# Side-chain changes in a nanobody modelled against a PPR protein

The target was a PROP1-like PPR domain-containing protein from Hologalegina.

Target sequence: MRMLASGVSPNAYTYAVLIRVLVKDAKFLKDAKEYVLEMMDKGMRPNAETYTAVFKGLVREEKLDEAVQLLEQMKAKGFVPDEKAVGEVLADKRGSVFRNVMNILFGN

Starting nanobody, numbered sequentially along the chain: QVQLVESGGGSVQAGGSLRLSCAASGNVSSILIMGWFRQGPGKEREGVASIIVVFGKTYYTDSVKGRFTISQDNAKNTIYLQMNSLKPEDTAMYFCAGTAVDEDSGSGFTIVMYWGRGTQVTVSS

Here is the predicted structure of the unmutated complex.
């Protein structure tokens, strides 16, 4: 029984589920970003569902500078997010915002 | 399934303290987040404090920061809410809540929210 996981390290699944819960509430988006970066620091690779959930939350809350910052931090840790997956999440924004963010992120 | 049972509510004068407990039982290893919500008379239920159980990271609504402390005891599958410097506006029914994962449905997972029955806290002037 492990409600309080003494001696058990979180795995990628634990992070993915936690992040998906956190992104639903604007006040926890910062924590969701931090957990994506934390799992990478521990040698885990976030799957597309996990990191796009965070980007989607940031776009929903109009925090596009934070989305750019997150992408830069992921790249600095040696992880290049799937451009198609990120672009699909961002496609709902106004065209100029979308083009600016995609140009900054991927040189488009 | 998860069951949550609160205790520790009661009446206290303004400035006083109370400590609430919430014991979890059942499939407790599936719990990711536990916390406290409250609902005052004629008000909507609001979050008070929460803890991510595997990391011990805590969160508080602004109106209770510095006065309330959420904590956990892993040997007892229990979280606590230490409420200090209580004010009349803290009067509410306090509910324990837990966010858990159900992994038994195919290739995905489902998030389930469990609630206790609540414990009354009354703060008089």
């Amino acid at each position: 029984m492990r409600m309080l996981a003494s001696g058990v390290s979180p795995n990628a699944y634990t992070y993915a589920v936690l992040i998906r819960v956190l992104v639903k509430d604007a006040k926890f988006l910062k924590d969701a970003k931090e957990y994506v970066l934390e799992m990478m620091d521990k040698g885990m690779r976030p799957n597309a569902e996990t990191y796009t959930a965070v980007f989607k939350g940031l776009v929903r809350e109009e925090k596009l500078d934070e989305a750019v910052q997150l992408l830069e931090q992921m790249k600095a840790k040696g992880f290049v997010p799937d451009e198609k997956a990120v672009g699909e999440v961002l496609a709902d924004k106004r065209g100029s915002v979308f083009r600016n963010v995609m140009n900054i992120l991927f040189g488009n | 399934q998860v069951q949550l049972v609160e205790s520790g509510g009661g009446s206290v004068q303004a400035g006083g303290s109370l400590r609430l407990s919430c014991a979890a039982s059942g499939n407790v290893s599936s719990i990711l987040i536990m916390g406290w919500f409250r609902q005052g008379p004629g008000k909507e239920r609001e979050g008070v404090a929460s803890i991510i159980v595997v990391f011990g990271k805590t969160y508080y609504t602004d109106s209770v920061k510095g006065r309330f402390t959420i904590s956990q005891d892993n040997a007892k599958n229990t979280i606590y809410l230490q409420m200090n410097s209580l004010k009349p506006e803290d009067t509410a029914m306090y509910f324990c809540a837990g966010t858990a994962v159900d992994e038994d449905s195919g290739s995905g997972f489902t998030i389930v929210m469990y609630w206790g029955r609540g414990t009354q806290v009354t703060v008089s002037s």

All structures and effects on binding described here were computed by a prediction model, not measured in the laboratory.

## Mutant 1: p.Val28Gln and p.Phe55Trp

When p.Val28Gln and p.Phe55Trp were introduced, the predicted verdict for binding was impairment. In the starting nanobody, CDR1 residue Val28 had rested against target Met3, and CDR2 residue Phe55 lay among target Pro10, Tyr15, Leu18 and Tyr35. The mutant could not be placed reliably, so neither the polar glutamine nor the larger ring could be singled out. The starting design remained the baseline.

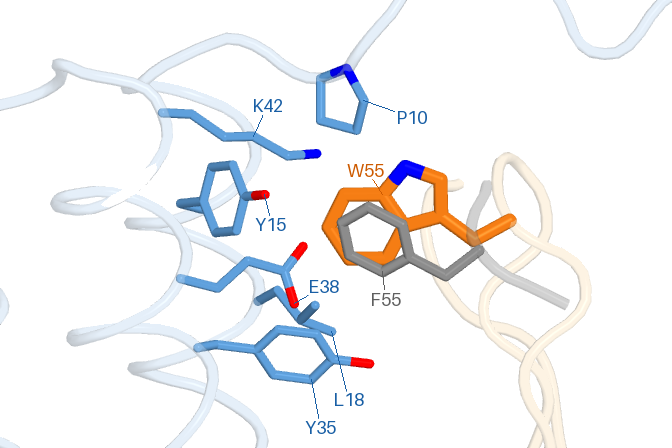
The p.Phe55Trp site, with the old side chain in gray, the new one in orange, and target residues including Pro10, Tyr15, Leu18 and Tyr35 in blue. Throughout, dashed lines are the polar contacts of just the one model drawn; the text goes by what most predictions agree on, which may be fewer bonds.

## Mutant 2: p.Val28Thr and p.Tyr59His

The mutant carrying p.Val28Thr and p.Tyr59His came out ahead of the baseline in the prediction. In CDR2, Tyr59 had lain against target Phe28 and Asp31; the smaller histidine kept the Phe28 contact and formed a hydrogen bond to Asp31, plausibly suiting a site both aromatic and acidic. Binder Thr28 only grazed target Arg2 and Met3.

Elsewhere, binder Leu32 and Ile52 gained contact with target Val21 and Leu22, respectively, while binder Ile33 left target Leu18, and binder Val101 and Phe109 left target Tyr13. This comparison could not separate the two changes, and both were carried forward.

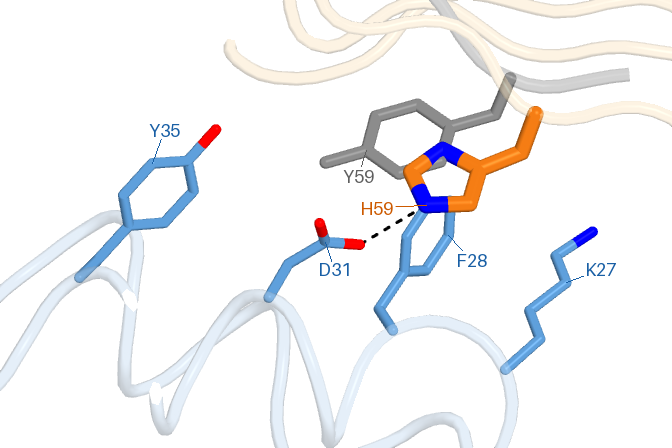
The p.Tyr59His site beside target Lys27, Phe28, Asp31 and Tyr35.

## Mutant 3: p.Ile52Tyr and p.Phe109Gln

Modelling placed p.Ile52Tyr with p.Phe109Gln far below the baseline. CDR2 residue Ile52 had nestled among target Leu18, Leu22, Asp31 and Tyr35, and CDR3 residue Phe109 had covered target Val17 and Arg20. No dependable arrangement emerged. Tyrosine may have crowded the first site, or glutamine supplied too little nonpolar surface at the second. Neither was kept.

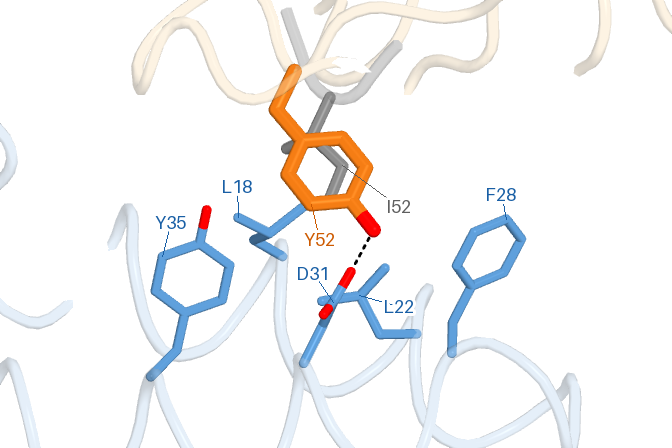
The p.Ile52Tyr site among target Leu18, Leu22, Phe28, Asp31 and Tyr35.

## Mutant 4: p.Ser29Arg and p.Met34Arg

As far as predicted binding went, p.Ser29Arg with p.Met34Arg was roughly neutral. In CDR1, Ser29 had brushed target Met1, Arg2 and Met3, and its replacement settled against Met3. However, binder Arg34 lost methionine's contact with that same residue, and binder Val53 and Asn77 also lost touch with it. Gain and losses may have cancelled, and the baseline stood.

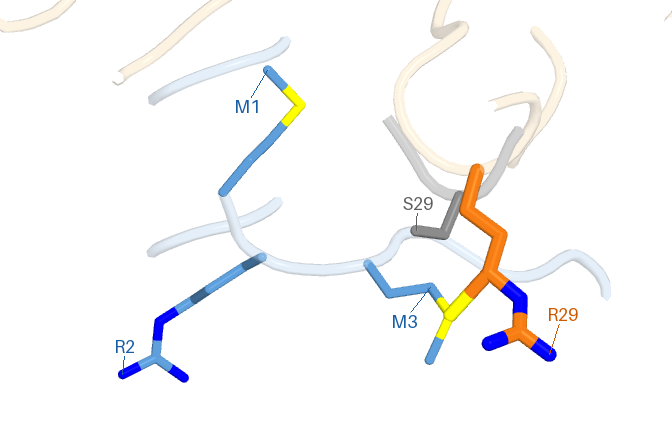
The p.Ser29Arg site near target Met1, Arg2 and Met3.

## Mutant 5: p.Ser50Glu and p.Ile52Thr

With p.Ser50Glu and p.Ile52Thr in CDR2, the computed verdict was severe impairment. Binder Ser50 had only skimmed target Phe28, while binder Ile52 occupied the patch around target Leu18 and Leu22. The mutant's position was uncertain, but adding a charge and shortening a hydrophobic side chain could each have been costly beside this largely nonpolar surface. Both changes were dropped.

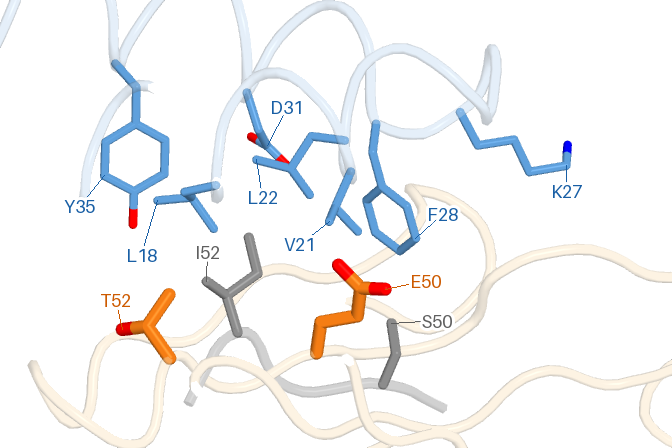
The p.Ile52Thr and p.Ser50Glu sites with target Leu18, Leu22, Phe28 and Tyr35.

## Mutant 6: p.Ser29Asp and p.Phe109Asp

The combination of p.Ser29Asp and p.Phe109Asp finished behind the baseline in the model and was not retained. Binder Asp29, like serine, made only glancing contact with the start of the target chain. Binder Asp109 formed a salt bridge with target Arg20, replacing phenylalanine's packing against Val17 and Arg20. An ion pair competing with water may not have repaid the loss of the ring, although a cost at position 29 could not be excluded.

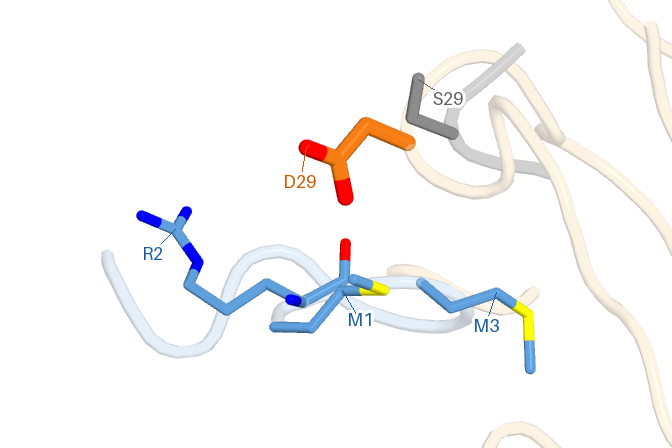
The p.Ser29Asp site beside target Arg2 and Met3.

## Mutant 7: p.Ile52Leu and p.Phe55Val

The prediction put p.Ile52Leu with p.Phe55Val far below the baseline, which stayed in place. Both original CDR2 residues had touched target Leu18 and Tyr35, and their replacements yielded no trustworthy complex. Since both changes preserved hydrophobicity, shape or size probably mattered: leucine branches differently from isoleucine, and valine lacks the reach of phenylalanine.

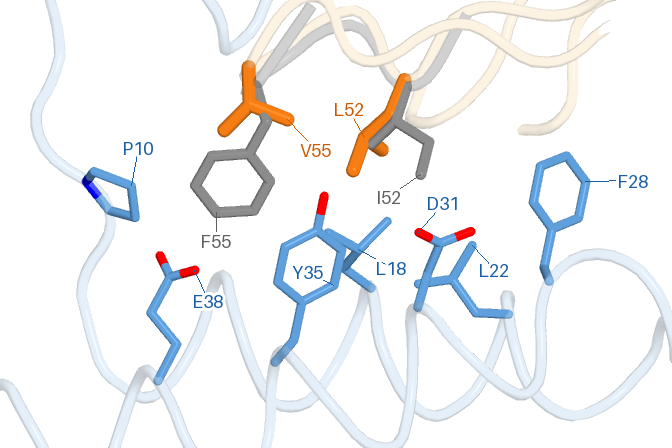
The p.Phe55Val and p.Ile52Leu changes laid onto the earlier design's pose, with target Pro10, Leu18, Leu22 and Tyr35.

## Mutant 8: p.Ile33Ser and p.Ile52Leu

For modelled binding, p.Ile33Ser with p.Ile52Leu was strongly detrimental. CDR1 residue Ile33 had leaned on target Phe28, beside the patch held by binder Ile52. The model found no convincing placement for the mutant. Serine's loss of nonpolar bulk, leucine's altered branching, or both may have loosened the fit, and the pair was discarded.

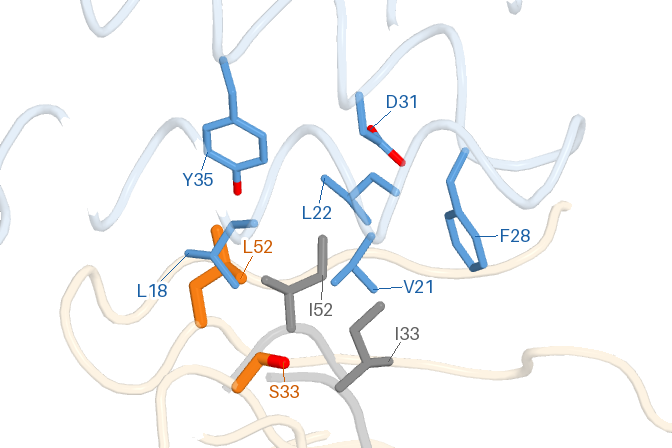
The p.Ile52Leu and p.Ile33Ser sites with target Leu18, Val21, Leu22 and Phe28.

## Mutant 9: p.Ser29Tyr

When p.Ser29Tyr was introduced alone, the predicted verdict was essentially no change. The CDR1 tyrosine lay against target Met1, where serine had made only light contact. Extra packing on a chain end, which is often mobile, may have been worth little. Serine stayed in the baseline.

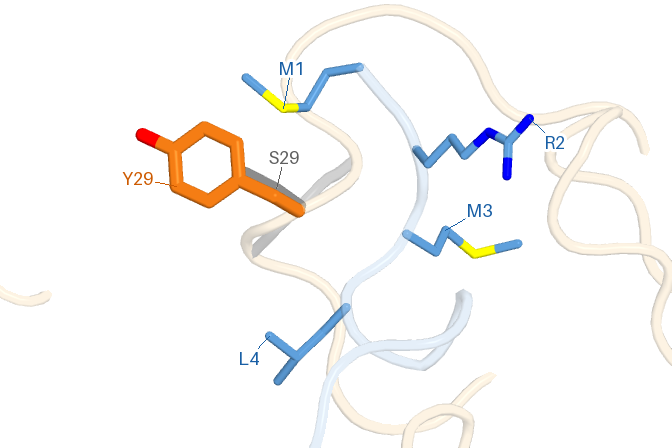
The p.Ser29Tyr site near target Met1, Arg2, Met3 and Leu4.

## Mutant 10: p.Phe55Thr and p.Phe109Pro

The mutant with p.Phe55Thr and p.Phe109Pro came out far behind the baseline in the calculation. It lacked both the CDR2 ring that had met target Pro10, Tyr15, Leu18 and Tyr35 and the CDR3 ring that had met target Val17 and Arg20. Its new contacts could not be established. Lost aromatic surface was a likely cost, and proline may also have constrained the loop. Neither change went forward.

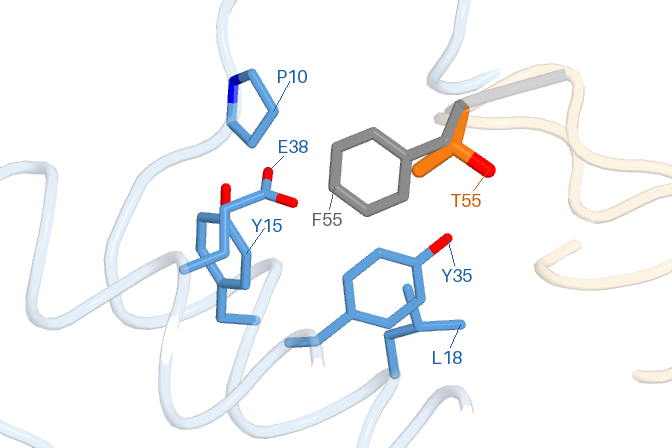
The p.Phe55Thr change laid onto the earlier design's pose, with target Pro10, Tyr15, Leu18 and Tyr35.

## Mutant 11: p.Thr28Ile

Modelling placed p.Thr28Ile about level with the baseline. In CDR1, isoleucine pressed against target Met3, which threonine had only grazed, but binder Val53 lost its own contact there. One nonpolar contact appeared to have been traded for another, and threonine was retained.

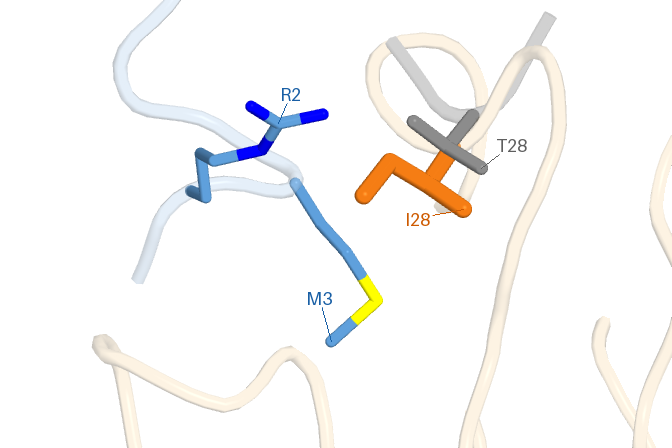
The p.Thr28Ile site beside target Arg2 and Met3.

## Mutant 12: p.Ile33Thr and p.Phe109Trp

In terms of expected binding, p.Ile33Thr with p.Phe109Trp was highly detrimental. Binder Ile33 had contacted target Phe28, and binder Phe109 had contacted target Val17 and Arg20. Threonine may have been too small and polar, or tryptophan too bulky, but with no reliable structure the cause remained open. The baseline was unchanged.

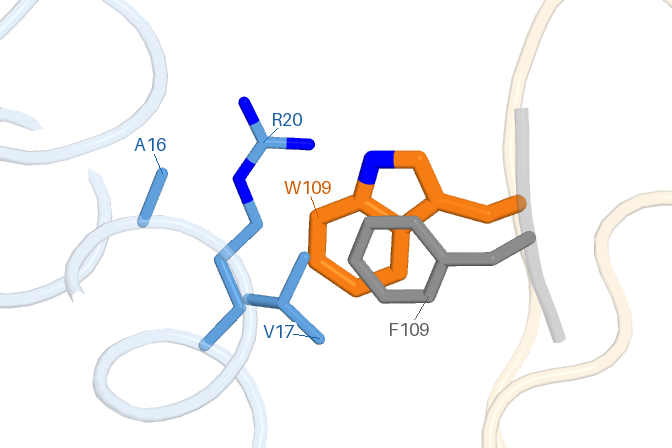
The p.Phe109Trp site with target Ala16, Val17 and Arg20.

## Mutant 13: p.Val54Leu

With p.Val54Leu, the computed verdict for binding was improvement. CDR2 residue Val54 had sat just within reach of target Leu4, Ala5, Pro10 and Leu18. Leucine, longer by one carbon, made firm contact with Pro10, suggesting that it closed a small hydrophobic gap against this target loop. The change joined the baseline.

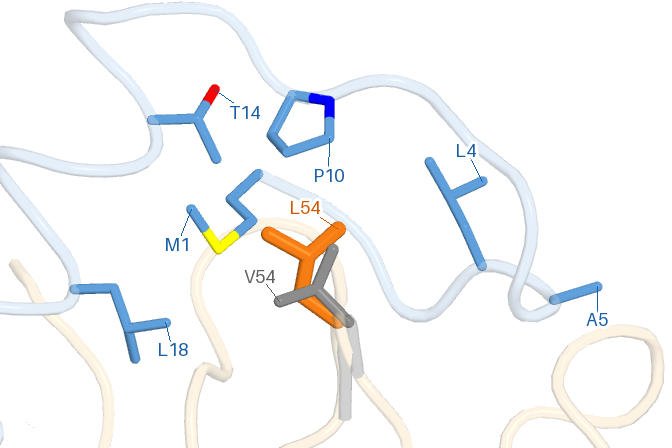
The p.Val54Leu site among target Leu4, Ala5, Pro10, Thr14 and Leu18.

## Mutant 14: p.His59Tyr

The reversion p.His59Tyr fell far behind the new baseline in the prediction. Like histidine, tyrosine touched target Phe28 and hydrogen-bonded to target Asp31. It also packed against Asp31, while binder Ile52 lost contact with that residue, so the longer side chain may have disturbed its neighbour's fit. This single change isolated the predicted value of His59, which was kept.

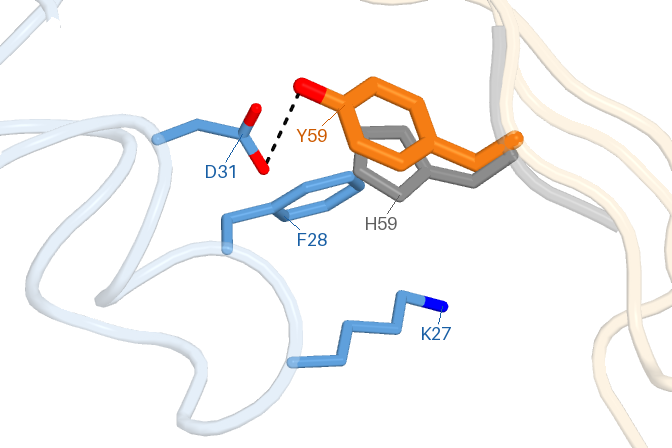
The p.His59Tyr site beside target Lys27, Phe28 and Asp31.

## Mutant 15: p.Thr99Tyr

The calculation ranked p.Thr99Tyr far below the baseline. CDR3 residue Thr99 had scarcely reached target Val21, and the mutant had no well-defined position on the target. So slight a contact did not explain the loss, although there may have been no room for a large ring. Threonine remained.

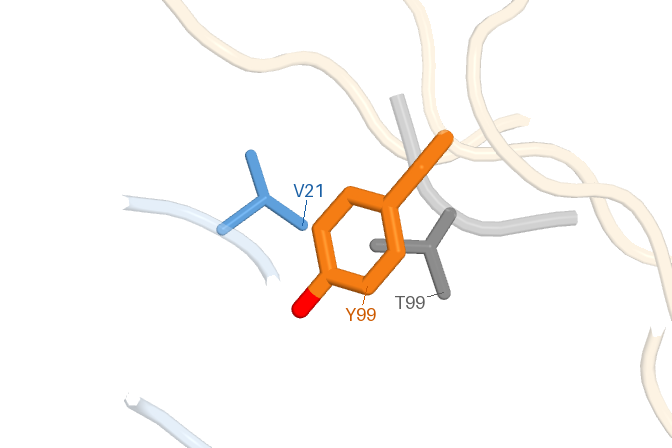
The p.Thr99Tyr site near target Val21.

## Mutant 16: p.Ile33Glu

As far as predicted binding went, p.Ile33Glu was severely detrimental. In this baseline, binder Ile33 lay against target Leu22 and Phe28. Glutamate gave no credible complex, probably because these nonpolar side chains could not compensate a carboxylate for losing its surrounding water. The change was rejected.

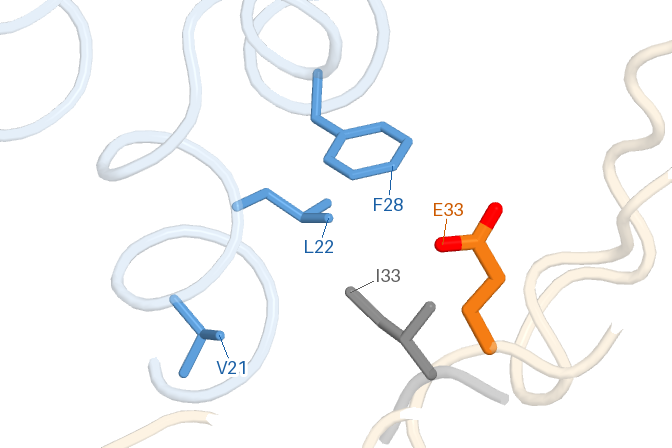
The p.Ile33Glu site with target Val21, Leu22 and Phe28.

## Mutant 17: p.Leu32Tyr and p.Gly56Ala

When p.Leu32Tyr and p.Gly56Ala were introduced, the modelled verdict was improvement. CDR1 residue Leu32 had touched target Val17, Leu18 and Val21; tyrosine kept the first two and reached target Leu4. Binder Ile33 took up the contact with Val21, while framework Asn74 gave up its packing on Leu4.

In CDR2, neither Gly56 nor Ala56 touched the target consistently. The tyrosine ring may have bridged the target's helix and loop, or alanine may have stiffened CDR2. Their contributions were not separated, and both entered the baseline.

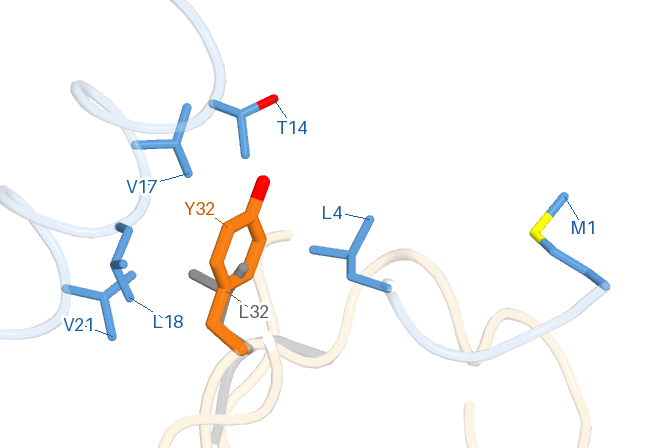
The p.Leu32Tyr site among target Leu4, Val17, Leu18 and Val21.

## Mutant 18: p.His59Tyr and p.Glu103Asp

The pairing of p.His59Tyr and p.Glu103Asp came out behind the baseline in the model. Binder Tyr59 again engaged target Phe28 and Asp31, while binder Ile52 lost target Asp31 and Tyr35. In CDR3, Glu103 had hydrogen-bonded to target Tyr13, but the shorter aspartate found no lasting partner. The earlier reversion made tyrosine a likely contributor, leaving the cost of aspartate uncertain. Neither was adopted.

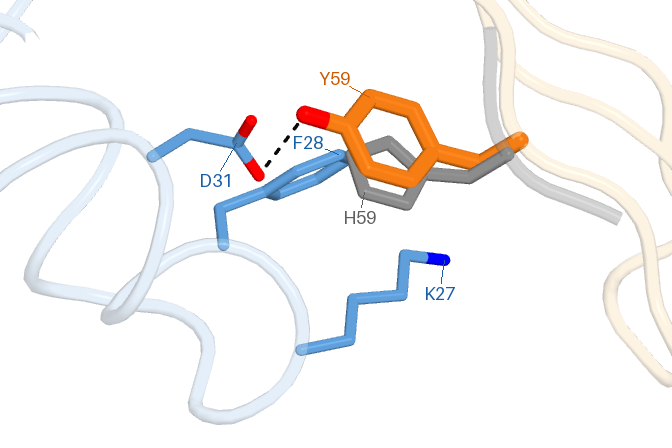
The p.His59Tyr site with target Lys27, Phe28 and Asp31.

## Mutant 19: p.Leu54Tyr

The prediction placed p.Leu54Tyr below the baseline. Binder Leu54 had rested on target Pro10 and Thr14. Tyrosine kept both and added target Leu4 and Val8, but binder Ile52 lost target Tyr35. Wider coverage of the loop may have come at the expense of the central fit, and leucine was retained.

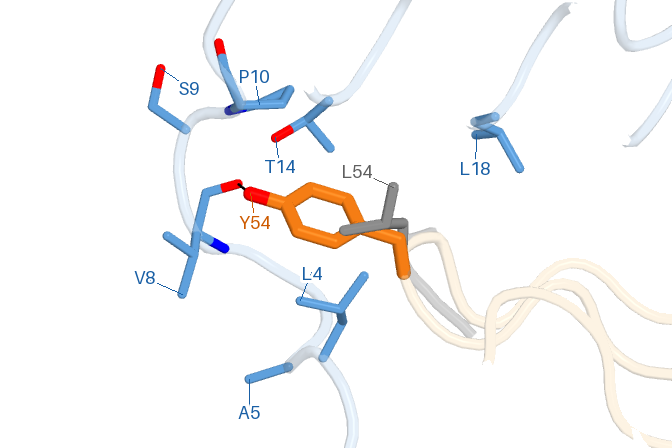
The p.Leu54Tyr site among target Leu4, Val8, Pro10 and Thr14.

## The resulting nanobody

The best design carried p.Val28Thr, p.Leu32Tyr, p.Val54Leu, p.Gly56Ala and p.Tyr59His. Its predicted binding was far better than that of the starting nanobody, and its interface was modelled with confidence.

Final sequence: QVQLVESGGGSVQAGGSLRLSCAASGNTSSIYIMGWFRQGPGKEREGVASIIVLFAKTHYTDSVKGRFTISQDNAKNTIYLQMNSLKPEDTAMYFCAGTAVDEDSGSGFTIVMYWGRGTQVTVSS

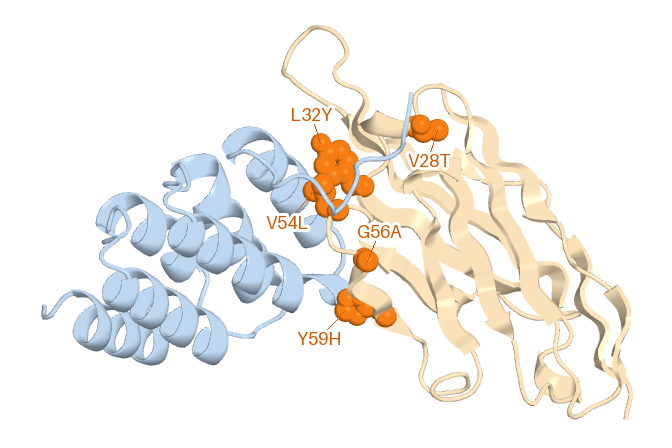
The whole final complex, with the target in pale blue, the binder in pale orange and the side chains that differ from the start as orange spheres.

## What the predictions favored

The predictions favored a closely fitted hydrophobic centre. Binder Ile33 and Ile52 together covered target Leu18, Val21, Leu22, Phe28 and Tyr35, and binder Phe55 extended the patch to target Pro10 and Tyr15. Every mutant altering one of these three positions fared worse, although only position 33 was changed alone.

Around that centre, the clearest preferences in the binder were a medium-sized aliphatic leucine at 54 and a compact, hydrogen-bonding histidine at 59. Binder Tyr32 and Ala56 were favored as a pair. Binder Phe109 lay against target Arg20, and every mutant replacing it lost ground, always alongside another change. Polar links joined binder Lys57 to target Asp31, binder Glu103 to target Tyr13, and framework Asn74 and Asn77 to the target's N-terminal backbone, but their individual worth was not established. Binder positions 28 and 29 tolerated some variety.

The predictions argued against a charge in the hydrophobic centre, against removing the binder's phenylalanine rings, and against tyrosine at binder positions 54, 59 or 99. They favored preserving the packing of binder Ile52 over adding contacts around it.